# Mutations at the interface between a nanobody and UbiX

The target is the flavin prenyltransferase UbiX, an enzyme that makes a prenylated flavin cofactor.

Target sequence: MTALNKNRLIIGISGASGIIYGLTLLQILKNLGDTKRPELHLVMSRSAEITLAYETKMKIKEVHQLADVVHANKDISASIASGSFKTDGMIIAPCSMKTLAEIASGVTNNLISRAADVTLKERRRLVCLTRETPLHTGHIKNMLALSEMGGIVAPPVPAFYAQPETIDDIVEHTAGRILDLFDIEVGLVKRWKDS

Its site combines helical residues, including the nonpolar Ile20 and Leu23, the polar Thr24, Gln27 and Gln65, and the acidic Glu62, Asp168 and Glu172, with a loop running from Thr56 to Lys59. The binder is a nanobody of 123 residues.

Starting sequence: QVQLVESGGGLAQAGGSLRLSCAASGRLSVNYNMAWFRQPPGKEREFVAAGLWNIDDTYYADSVKGRFTISRDNAKNTVYLQMNSLKPEDTAVYYCAAGKFGVVRSPSDADYWGQGTQVTVSS

The two are predicted to dock like this:
């Protein structure tokens, strides 16, 4: 039996359609056993709170209860704004085109973009579930810039080869694949191609 | 298609205990939270207990707080209601409910319902 897991993971939620991806990641991570579960740091933009109300019945207070530490998006003095605060990286789910542009251009006047910038400069893994369709050239250029900076551009494209039967199957598969990028084993995302 | 199946109901004496179980037959996503409701004779269905399983937060109606405990076996996708210090007013049909995302606090929050199990408490 190994020591308790003390790793930290940052979950950013910005104002794009698909709030379910951020919520599903939080719920999967919270449901891990104590030895596997990272300390969860949550930051949501104001626009993400609006999207939450449109897309779900979940209240913002209930979302906050899924995290160990909740940070205000305007609080650029938060622990996750400092490179000396060790983390395993950051997932932004969903990642709006505004947030993508801020990260790509180095504009860090809110905590989501600041924490992402810190994650990149410390060579920690940054995964952005970019959500926008269709795309224009500016969107694509910002995605390229993110990739060149070492960020992972991960639009939440359904994996139909996994033969999903429900919307939840699609979302959970995507969440599981994102967590694989952090070497986080998720018991709920099984490889049951034969069942 | 998910079906919720309650079990463990029956007769109990006042002051006694019963444990209800609710199992999902089928796959529930991690986004579903589960709850217990009850319908006393001649009354409307009322909230009993709910859990946010992913965060271990639990919620109880004032009439059962301290006596009832909701819990979950994550491996079996089963929710339990441990009912202690039973009173005759706990007599009701108990229903398991599941709703996506938020706490299931009212019937309108539920996407799935079980068929119910009768609990009768005699003095």
């Amino acid at each position: 039996m190994t020591a308790l897991n003390k790793n930290r993971l940052i979950i950013g939620i910005s104002g794009a359609s698909g709030i379910i991806y951020g919520l599903t990641l939080l719920q999967i991570l919270k449901n891990l056993g104590d030895t596997k579960r990272p300390e969860l740091h949550l930051v949501m933009s104001r626009s993400a709170e609006i999207t939450l109300a449109y897309e779900t019945k979940m209240k913002i207070k209930e979302v906050h209860q899924l995290a160990d530490v909740v940070h205000a998006n305007k609080d650029i003095s938060a622990s996750i704004a400092s490179g000396s605060f060790k983390t395993d990286g950051m997932i932004i789910a969903p990642c709006s085109m505004k947030t993508l542009a801020e990260i790509a251009s180095g504009v860090t006047n809110n905590l989501i973009s600041r924490a992402a910038d810190v994650t990149l400069k410390e060579r920690r893994r940054l995964v952005c579930l970019t959500r926008e369709t269709p795309l224009h050239t500016g969107h694509i250029k910002n995605m390229l810039a993110l990739s060149e900076m070492g960020g992972i551009v991960a639009p939440p494209v359904p994996a139909f080869y996994a033969q999903p039967e429900t919307i939840d199957d699609i979302v959970e598969h995507t969440a599981g694949r994102i967590l694989d990028l952090f070497d986080i084993e998720v018991g709920l995302v099984k490889r049951w191609k034969d069942s | 298609q998910v079906q919720l199946v309650e079990s463990g109901g029956g007769l109990a004496q006042a002051g006694g205990s019963l444990r209800l179980s609710c199992a999902a037959s089928g796959r529930l996503s991690v986004n579903y939270n589960m709850a217990w409701f009850r319908q006393p004779p001649g009354k409307e269905r009322e909230f009993v207990a709910a859990g946010l399983w992913n965060i271990d937060d639990t919620y109880y109606a004032d009439s059962v707080k301290g006596r009832f405990t909701i819990s979950r076996d994550n491996a079996k996708n089963t929710v339990y209601l441990q009912m202690n210090s039973l009173k005759p007013e706990d007599t009701a049909v108990y229903y398991c409910a599941a709703g996506k995302f938020g706490v299931v606090r009212s019937p309108s929050d539920a996407d799935y319902w079980g068929q119910g199990t009768q609990v009768t408490v005699s003095s």

Residues are numbered sequentially along each chain, without an antibody numbering scheme. Every structure and outcome described here is computed, and none is measured.

At the start, the nanobody's CDR1 loop lies against target Thr24, Gln27 and the acidic residues around Glu172. CDR2 reaches target Lys30, Gln65 and Leu66, while CDR3 meets Ile20, Leu23, Asp168 and the Thr56 loop. All mutations are in the binder. Each mutant is made from, and compared with, the working design, meaning the best one so far.

## 1. Asn31Phe, Tyr59Phe and Gly102Thr

This triple mutant is strongly disfavored by the calculation. In CDR1, Asn31 hydrogen-bonds to target Thr24, which a phenylalanine side chain cannot do. Binder Tyr59 (CDR2) only grazes target Gln65, and Gly102 (CDR3) lies lightly against target Met58 and Glu62. The mutant cannot be placed reliably on the target, and no single mutation can be blamed.

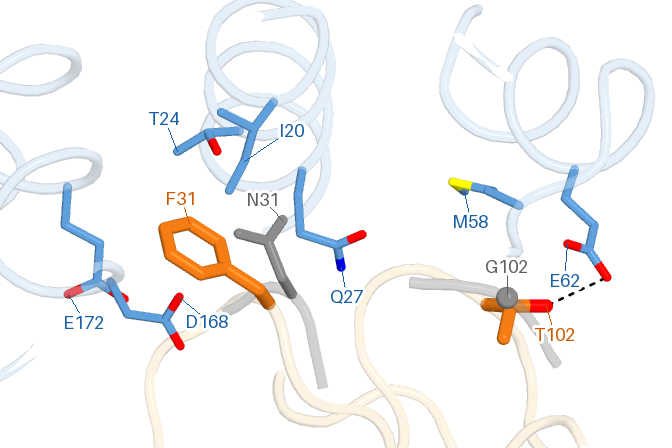
Asn31Phe and Gly102Thr near target Thr24, Met58 and Glu62, with old side chains in gray, new ones in orange and target residues in blue. Here and below, any dashes link polar atoms that lie close in one sampled model; the text follows the consensus of the predictions, so the two can differ.

## 2. Asn31Val, Ser108Asp and Ala110Tyr

Predicted binding is greatly reduced by these three mutations. Valine removes the amide that bonds to target Thr24, while the two CDR3 mutations add charge and bulk at the fringe of target Lys57. No dependable complex emerges. The lost hydrogen bond is a plausible cause, although the CDR3 changes may also contribute.

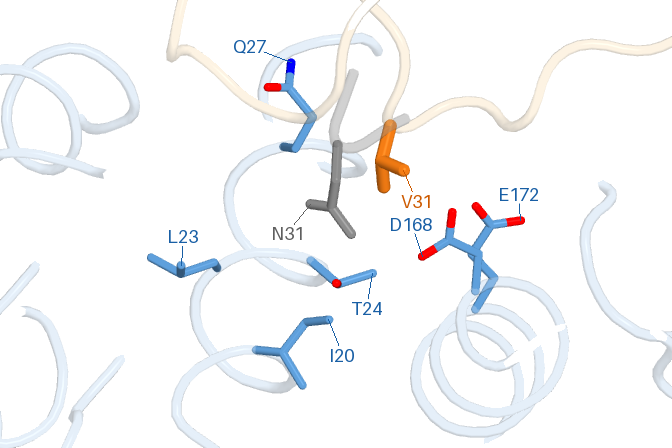
Asn31Val beside target Thr24, Gln27 and Asp168.

## 3. Lys100Ser

Lys100Ser, in CDR3, is predicted to strengthen binding and becomes the working design. The lysine's salt bridge with target Asp168 is lost, but the backbones of Ser100 and Phe101 now both hydrogen-bond to target Lys57. A shorter, uncharged side chain probably lets CDR3 settle against this target loop.

Other contacts shift too. Binder Val30 gains packing against target Asn31, and binder Ile55 exchanges target Lys30 for Glu62. Binder Asn54 loses its packing against target Gln27, and binder Asp57 its hydrogen bond to Gln65.

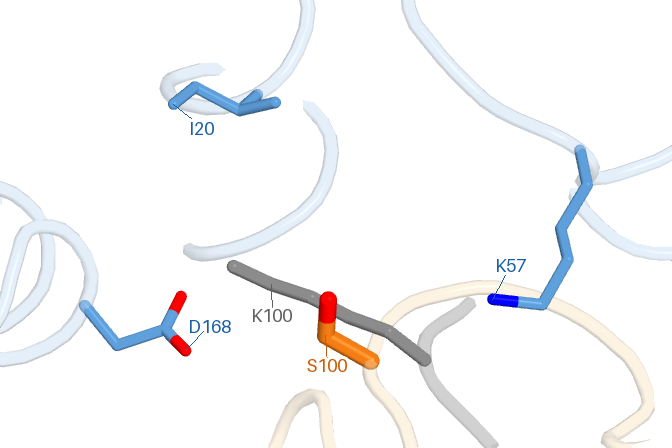
Lys100Ser with target Ile20, Lys57 and Asp168.

## 4. Phe101Glu

The Phe101Glu mutant scores far below the working design. The CDR3 phenylalanine rests on target Ile20, Leu23 and Met58, a hydrophobic patch. With glutamate the complex becomes uncertain, probably because a carboxylate gives up this packing and would have to shed water without a compensating partner.

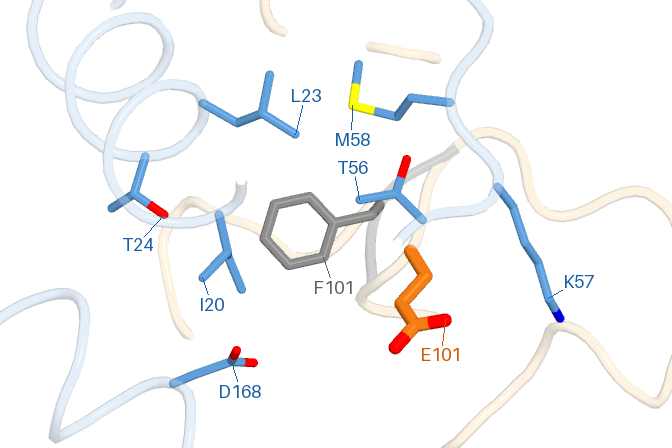
Phe101Glu among target Ile20, Leu23, Thr56 and Met58.

## 5. Gly102Asp

Gly102Asp is predicted to weaken binding severely. The glycine makes only glancing contact with target Lys57, Met58 and Glu62, yet replacing it leaves no reliable binding mode. There may be no room for a side chain, or CDR3 may need a backbone conformation that glycine adopts most easily. Repulsion from Glu62 could add to the cost.

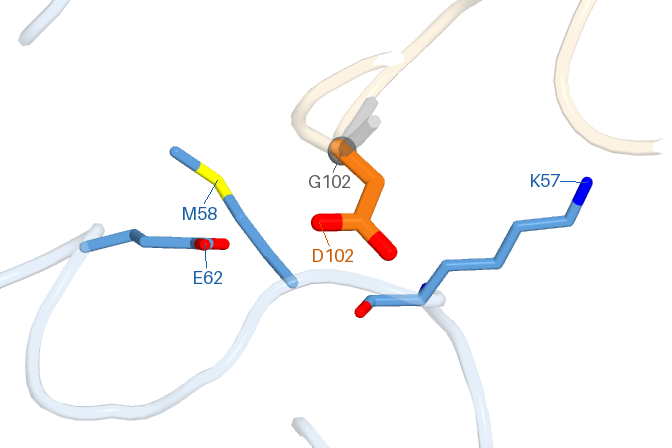
Gly102Asp near target Lys57, Met58 and Glu62.

## 6. Gly102Tyr

Tyrosine at position 102 is heavily disfavored by the calculation. Its ring could in principle pack against target Met58, but the model finds no convincing placement for the nanobody. Since a charged and an aromatic replacement both fare badly, space or backbone geometry is a likelier explanation than charge alone.

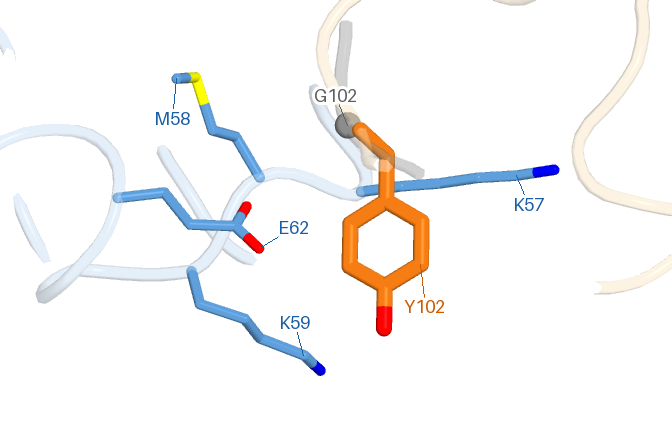
Gly102Tyr beside target Lys57, Met58, Lys59 and Glu62.

## 7. Tyr32Arg

With Tyr32Arg in CDR1, predicted binding is sharply reduced. The tyrosine only brushes target Asp168, and although arginine could pair with that acid, no trustworthy complex results. So slight a contact does not explain the loss; the ring may instead support the nanobody's own loops.

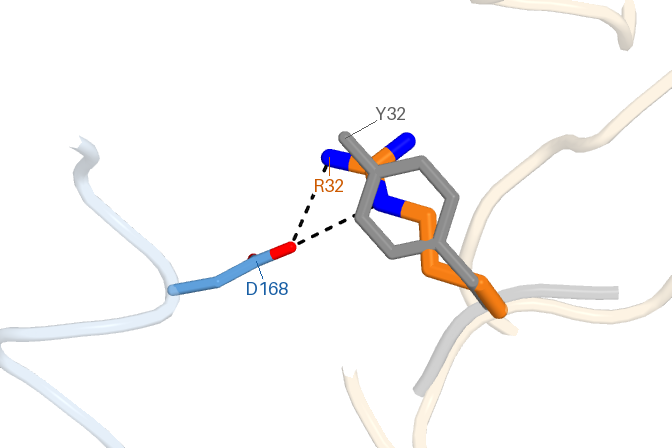
Tyr32Arg next to target Asp168.

## 8. Asp57Thr and Val103Ala

This pair is favored by the calculation, and both mutations enter the working design. In CDR2, Asp57 has no persistent target contact, whereas Thr57 just reaches target Gln65. In CDR3, Val103 grazes target Lys57 and Glu62, and alanine keeps only the Lys57 contact. Binder Ser29 trades its hydrogen bond to target Glu172 for packing against it.

Removing a negative charge near an acidic surface may help, as may trimming CDR3, but the two effects cannot be separated.

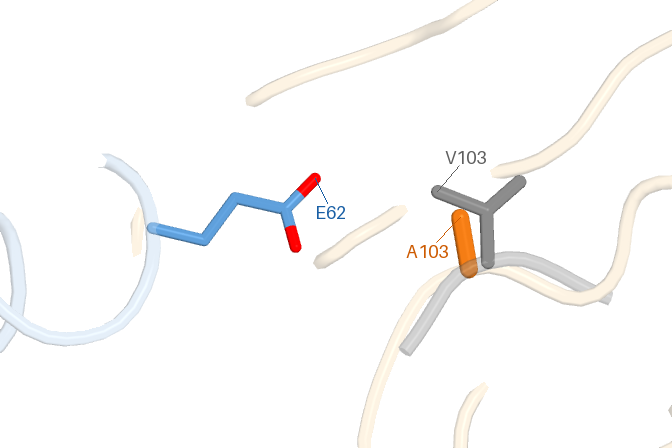
Val103Ala near target Glu62.

## 9. Ile55Ala

Ile55Ala scores below the working design. This CDR2 isoleucine packs against target Glu62, Gln65 and Leu66, while alanine reaches only Gln65. Hydrogen bonds from binder Asn54 to the target Gln27 backbone and from binder Tyr59 to Glu62 also disappear, as does the packing of Ser29 on Glu172. A new backbone hydrogen bond from Ala103 to target Glu62 does not compensate. The larger nonpolar side chain appears to seat CDR2 on the helix.

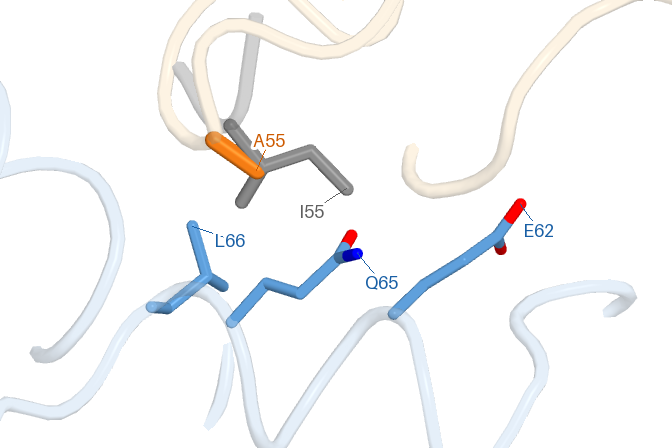
Ile55Ala facing target Glu62, Gln65 and Leu66.

## 10. Asn31Gly, Phe101Val and Ala103Gly

Together, these mutations are predicted to weaken binding greatly. Binder Asn31 both bonds to and packs against target Thr24, Phe101 covers target Ile20, Leu23 and Thr56, and Ala103 lightly touches target Lys57. With all three shortened, the nanobody's position is undetermined. Lost contact surface and greater loop flexibility are both possible causes.

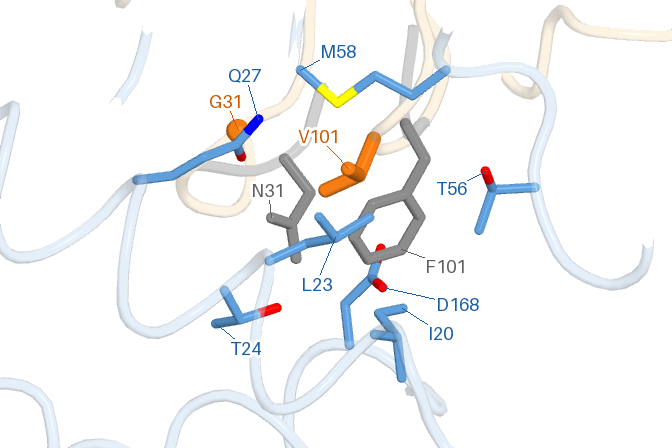
Phe101Val and Asn31Gly with target Ile20, Leu23, Thr24 and Thr56.

## 11. Pro107Val

Predicted binding is essentially unchanged by Pro107Val, which is not carried forward. Neither residue at this CDR3 position makes lasting contact with the target. A hydrogen bond between framework Lys76 and target Asn31 is lost at no evident cost, suggesting that it is peripheral.

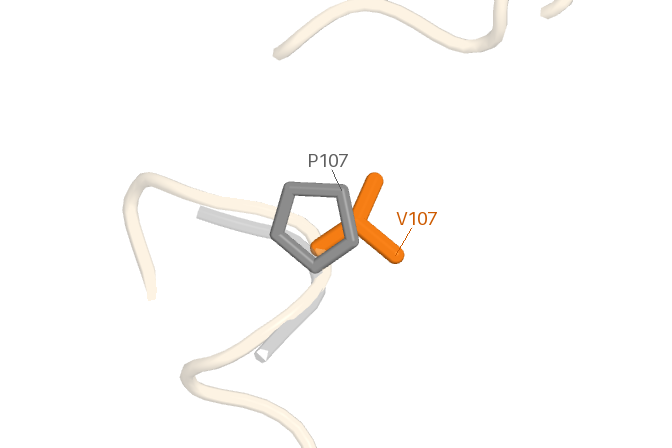
Pro107Val, with no target residue close enough to be drawn.

## 12. Trp53Phe, Ala103Pro and Arg105Glu

This mutant scores about level with the working design, which stays as it is. Positions 53 (CDR2) and 105 (CDR3) have no sustained target contact before or after mutation. At position 103, a faint contact with target Lys57 gives way to one with Glu62. Even a charge reversal is tolerated in this combination, presumably because it lies outside the interface.

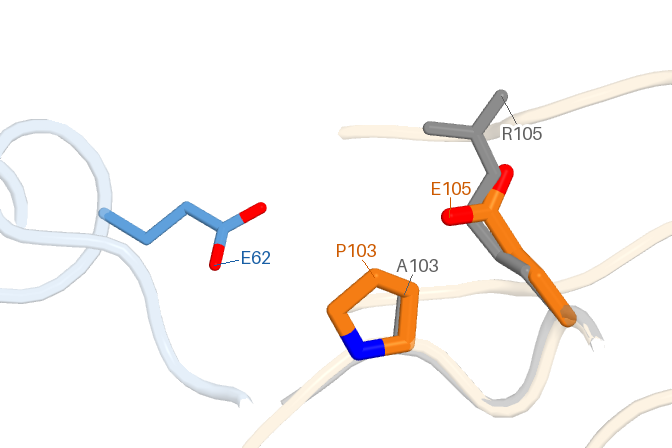
Ala103Pro and Arg105Glu, shown with target Glu62.

## 13. Arg27Asn and Gly102Met

The calculation strongly disfavors this double mutant. In CDR1, Arg27 forms salt bridges with target Asp169 and Glu172, which neutral asparagine cannot reproduce. Methionine adds a side chain where Gly102 skims target Lys57 and Met58. No credible complex is obtained. Because replacing Gly102 alone has already proved so costly, the result does not establish how much Arg27 matters.

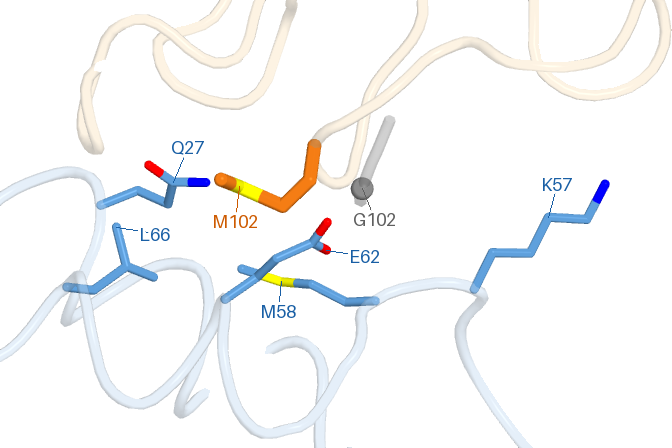
Gly102Met among target Lys57, Met58, Glu62 and Leu66.

## 14. Ser100Asn and Phe101Leu

These two CDR3 mutations leave predicted binding about the same and are not retained. Asn100 keeps the backbone hydrogen bond to target Lys57 and adds a bond to Asp168. Leu101 preserves the packing on target Ile20, Leu23 and Thr56, and gains Met58 and a backbone bond to Lys57. The extra contacts bring no net advantage, but they suggest that this patch accepts a large aliphatic side chain as well as a ring.

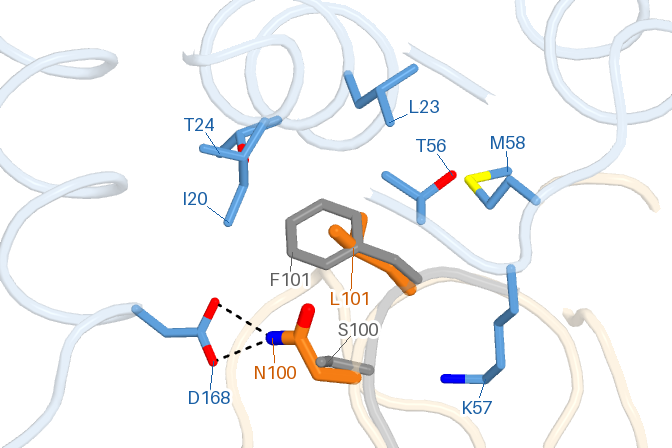
Phe101Leu and Ser100Asn with target Ile20, Leu23, Lys57 and Asp168.

## 15. Asn31His and Tyr32His

The double histidine mutant scores far below the working design. His31 retains the contacts with target Thr24, adds a hydrogen bond to Gln27 and packs on Asp168, while His32 grazes Asp168 as tyrosine does. However, binder Ser29 and Val30 lose their packing on target Glu172 and Asn31, respectively, and binder Asn54 loses its bond to the Gln27 backbone. The local gains seem to come at the expense of the surrounding fit, though either histidine could be responsible.

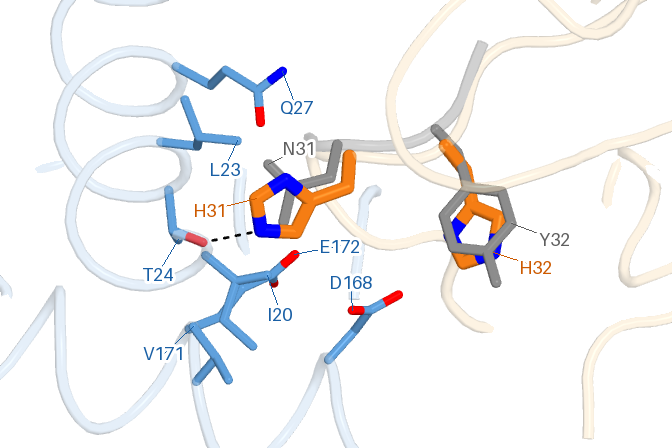
Asn31His and Tyr32His near target Thr24, Gln27, Asp168 and Glu172.

## 16. Met34Ala, Trp53Phe and Ser100Ala

Predicted binding is improved by this combination, and all three mutations are kept. Positions 34 (CDR1) and 53 (CDR2) make no stable target contact in either form. Ala100 maintains the backbone hydrogen bond to target Lys57, so that bond does not need the serine hydroxyl. The contacts do not account for the gain, which cannot be assigned to any one mutation.

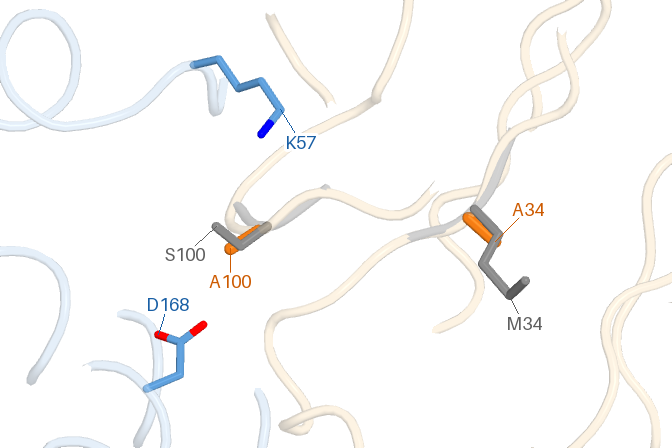
Ser100Ala and Met34Ala, shown with target Lys57 and Asp168.

## The final design and what the site favors

Mutant 16 is the best design overall. It carries Met34Ala, Trp53Phe, Asp57Thr, Lys100Ala and Val103Ala, scores far above the starting nanobody, and has a confidently predicted interface.

Final sequence: QVQLVESGGGLAQAGGSLRLSCAASGRLSVNYNAAWFRQPPGKEREFVAAGLFNIDTTYYADSVKGRFTISRDNAKNTVYLQMNSLKPEDTAVYYCAAGAFGAVRSPSDADYWGQGTQVTVSS

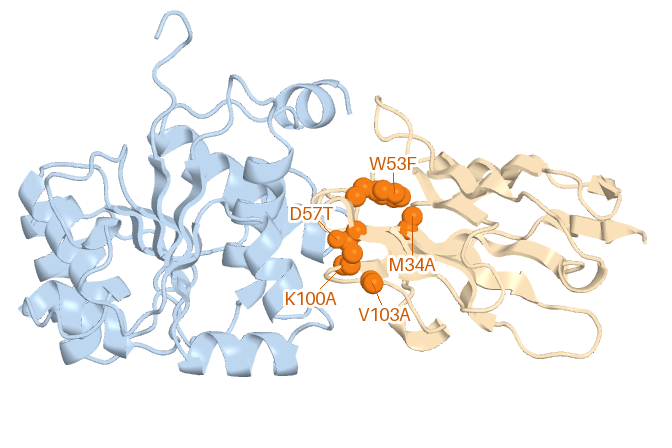
The final complex, with the target in pale blue, the binder in pale orange and side chains that differ from the start as orange spheres.

In CDR3, the predictions favor a large hydrophobic residue at position 101, phenylalanine or possibly leucine, covering target Ile20, Leu23 and Thr56. Its neighbors are best kept small: alanine or serine at 100, with the backbone bonded to target Lys57, and glycine at 102.

In CDR2, they favor isoleucine at 55 against target Glu62, Gln65 and Leu66. Polar groups surround it in the final model, where binder Asn54, Thr57 and Tyr59 hydrogen-bond to target Gln27, Gln65 and Glu62, respectively.

In CDR1, they favor keeping Tyr32 beside target Asp168 and the amide of binder Asn31 against target Thr24. Every mutant lacking that asparagine fares badly, though each carries other mutations. Binder Arg27, Ser29 and Val30 complete the contact around target Glu172, but their individual contributions are untested.

The calculations argue against an acidic residue on the hydrophobic patch, a side chain at 102, arginine at 32 and shortening Ile55 to alanine. They also give little reason to pursue target Asp168 with a positive charge, since the design scores better without its original salt bridge there.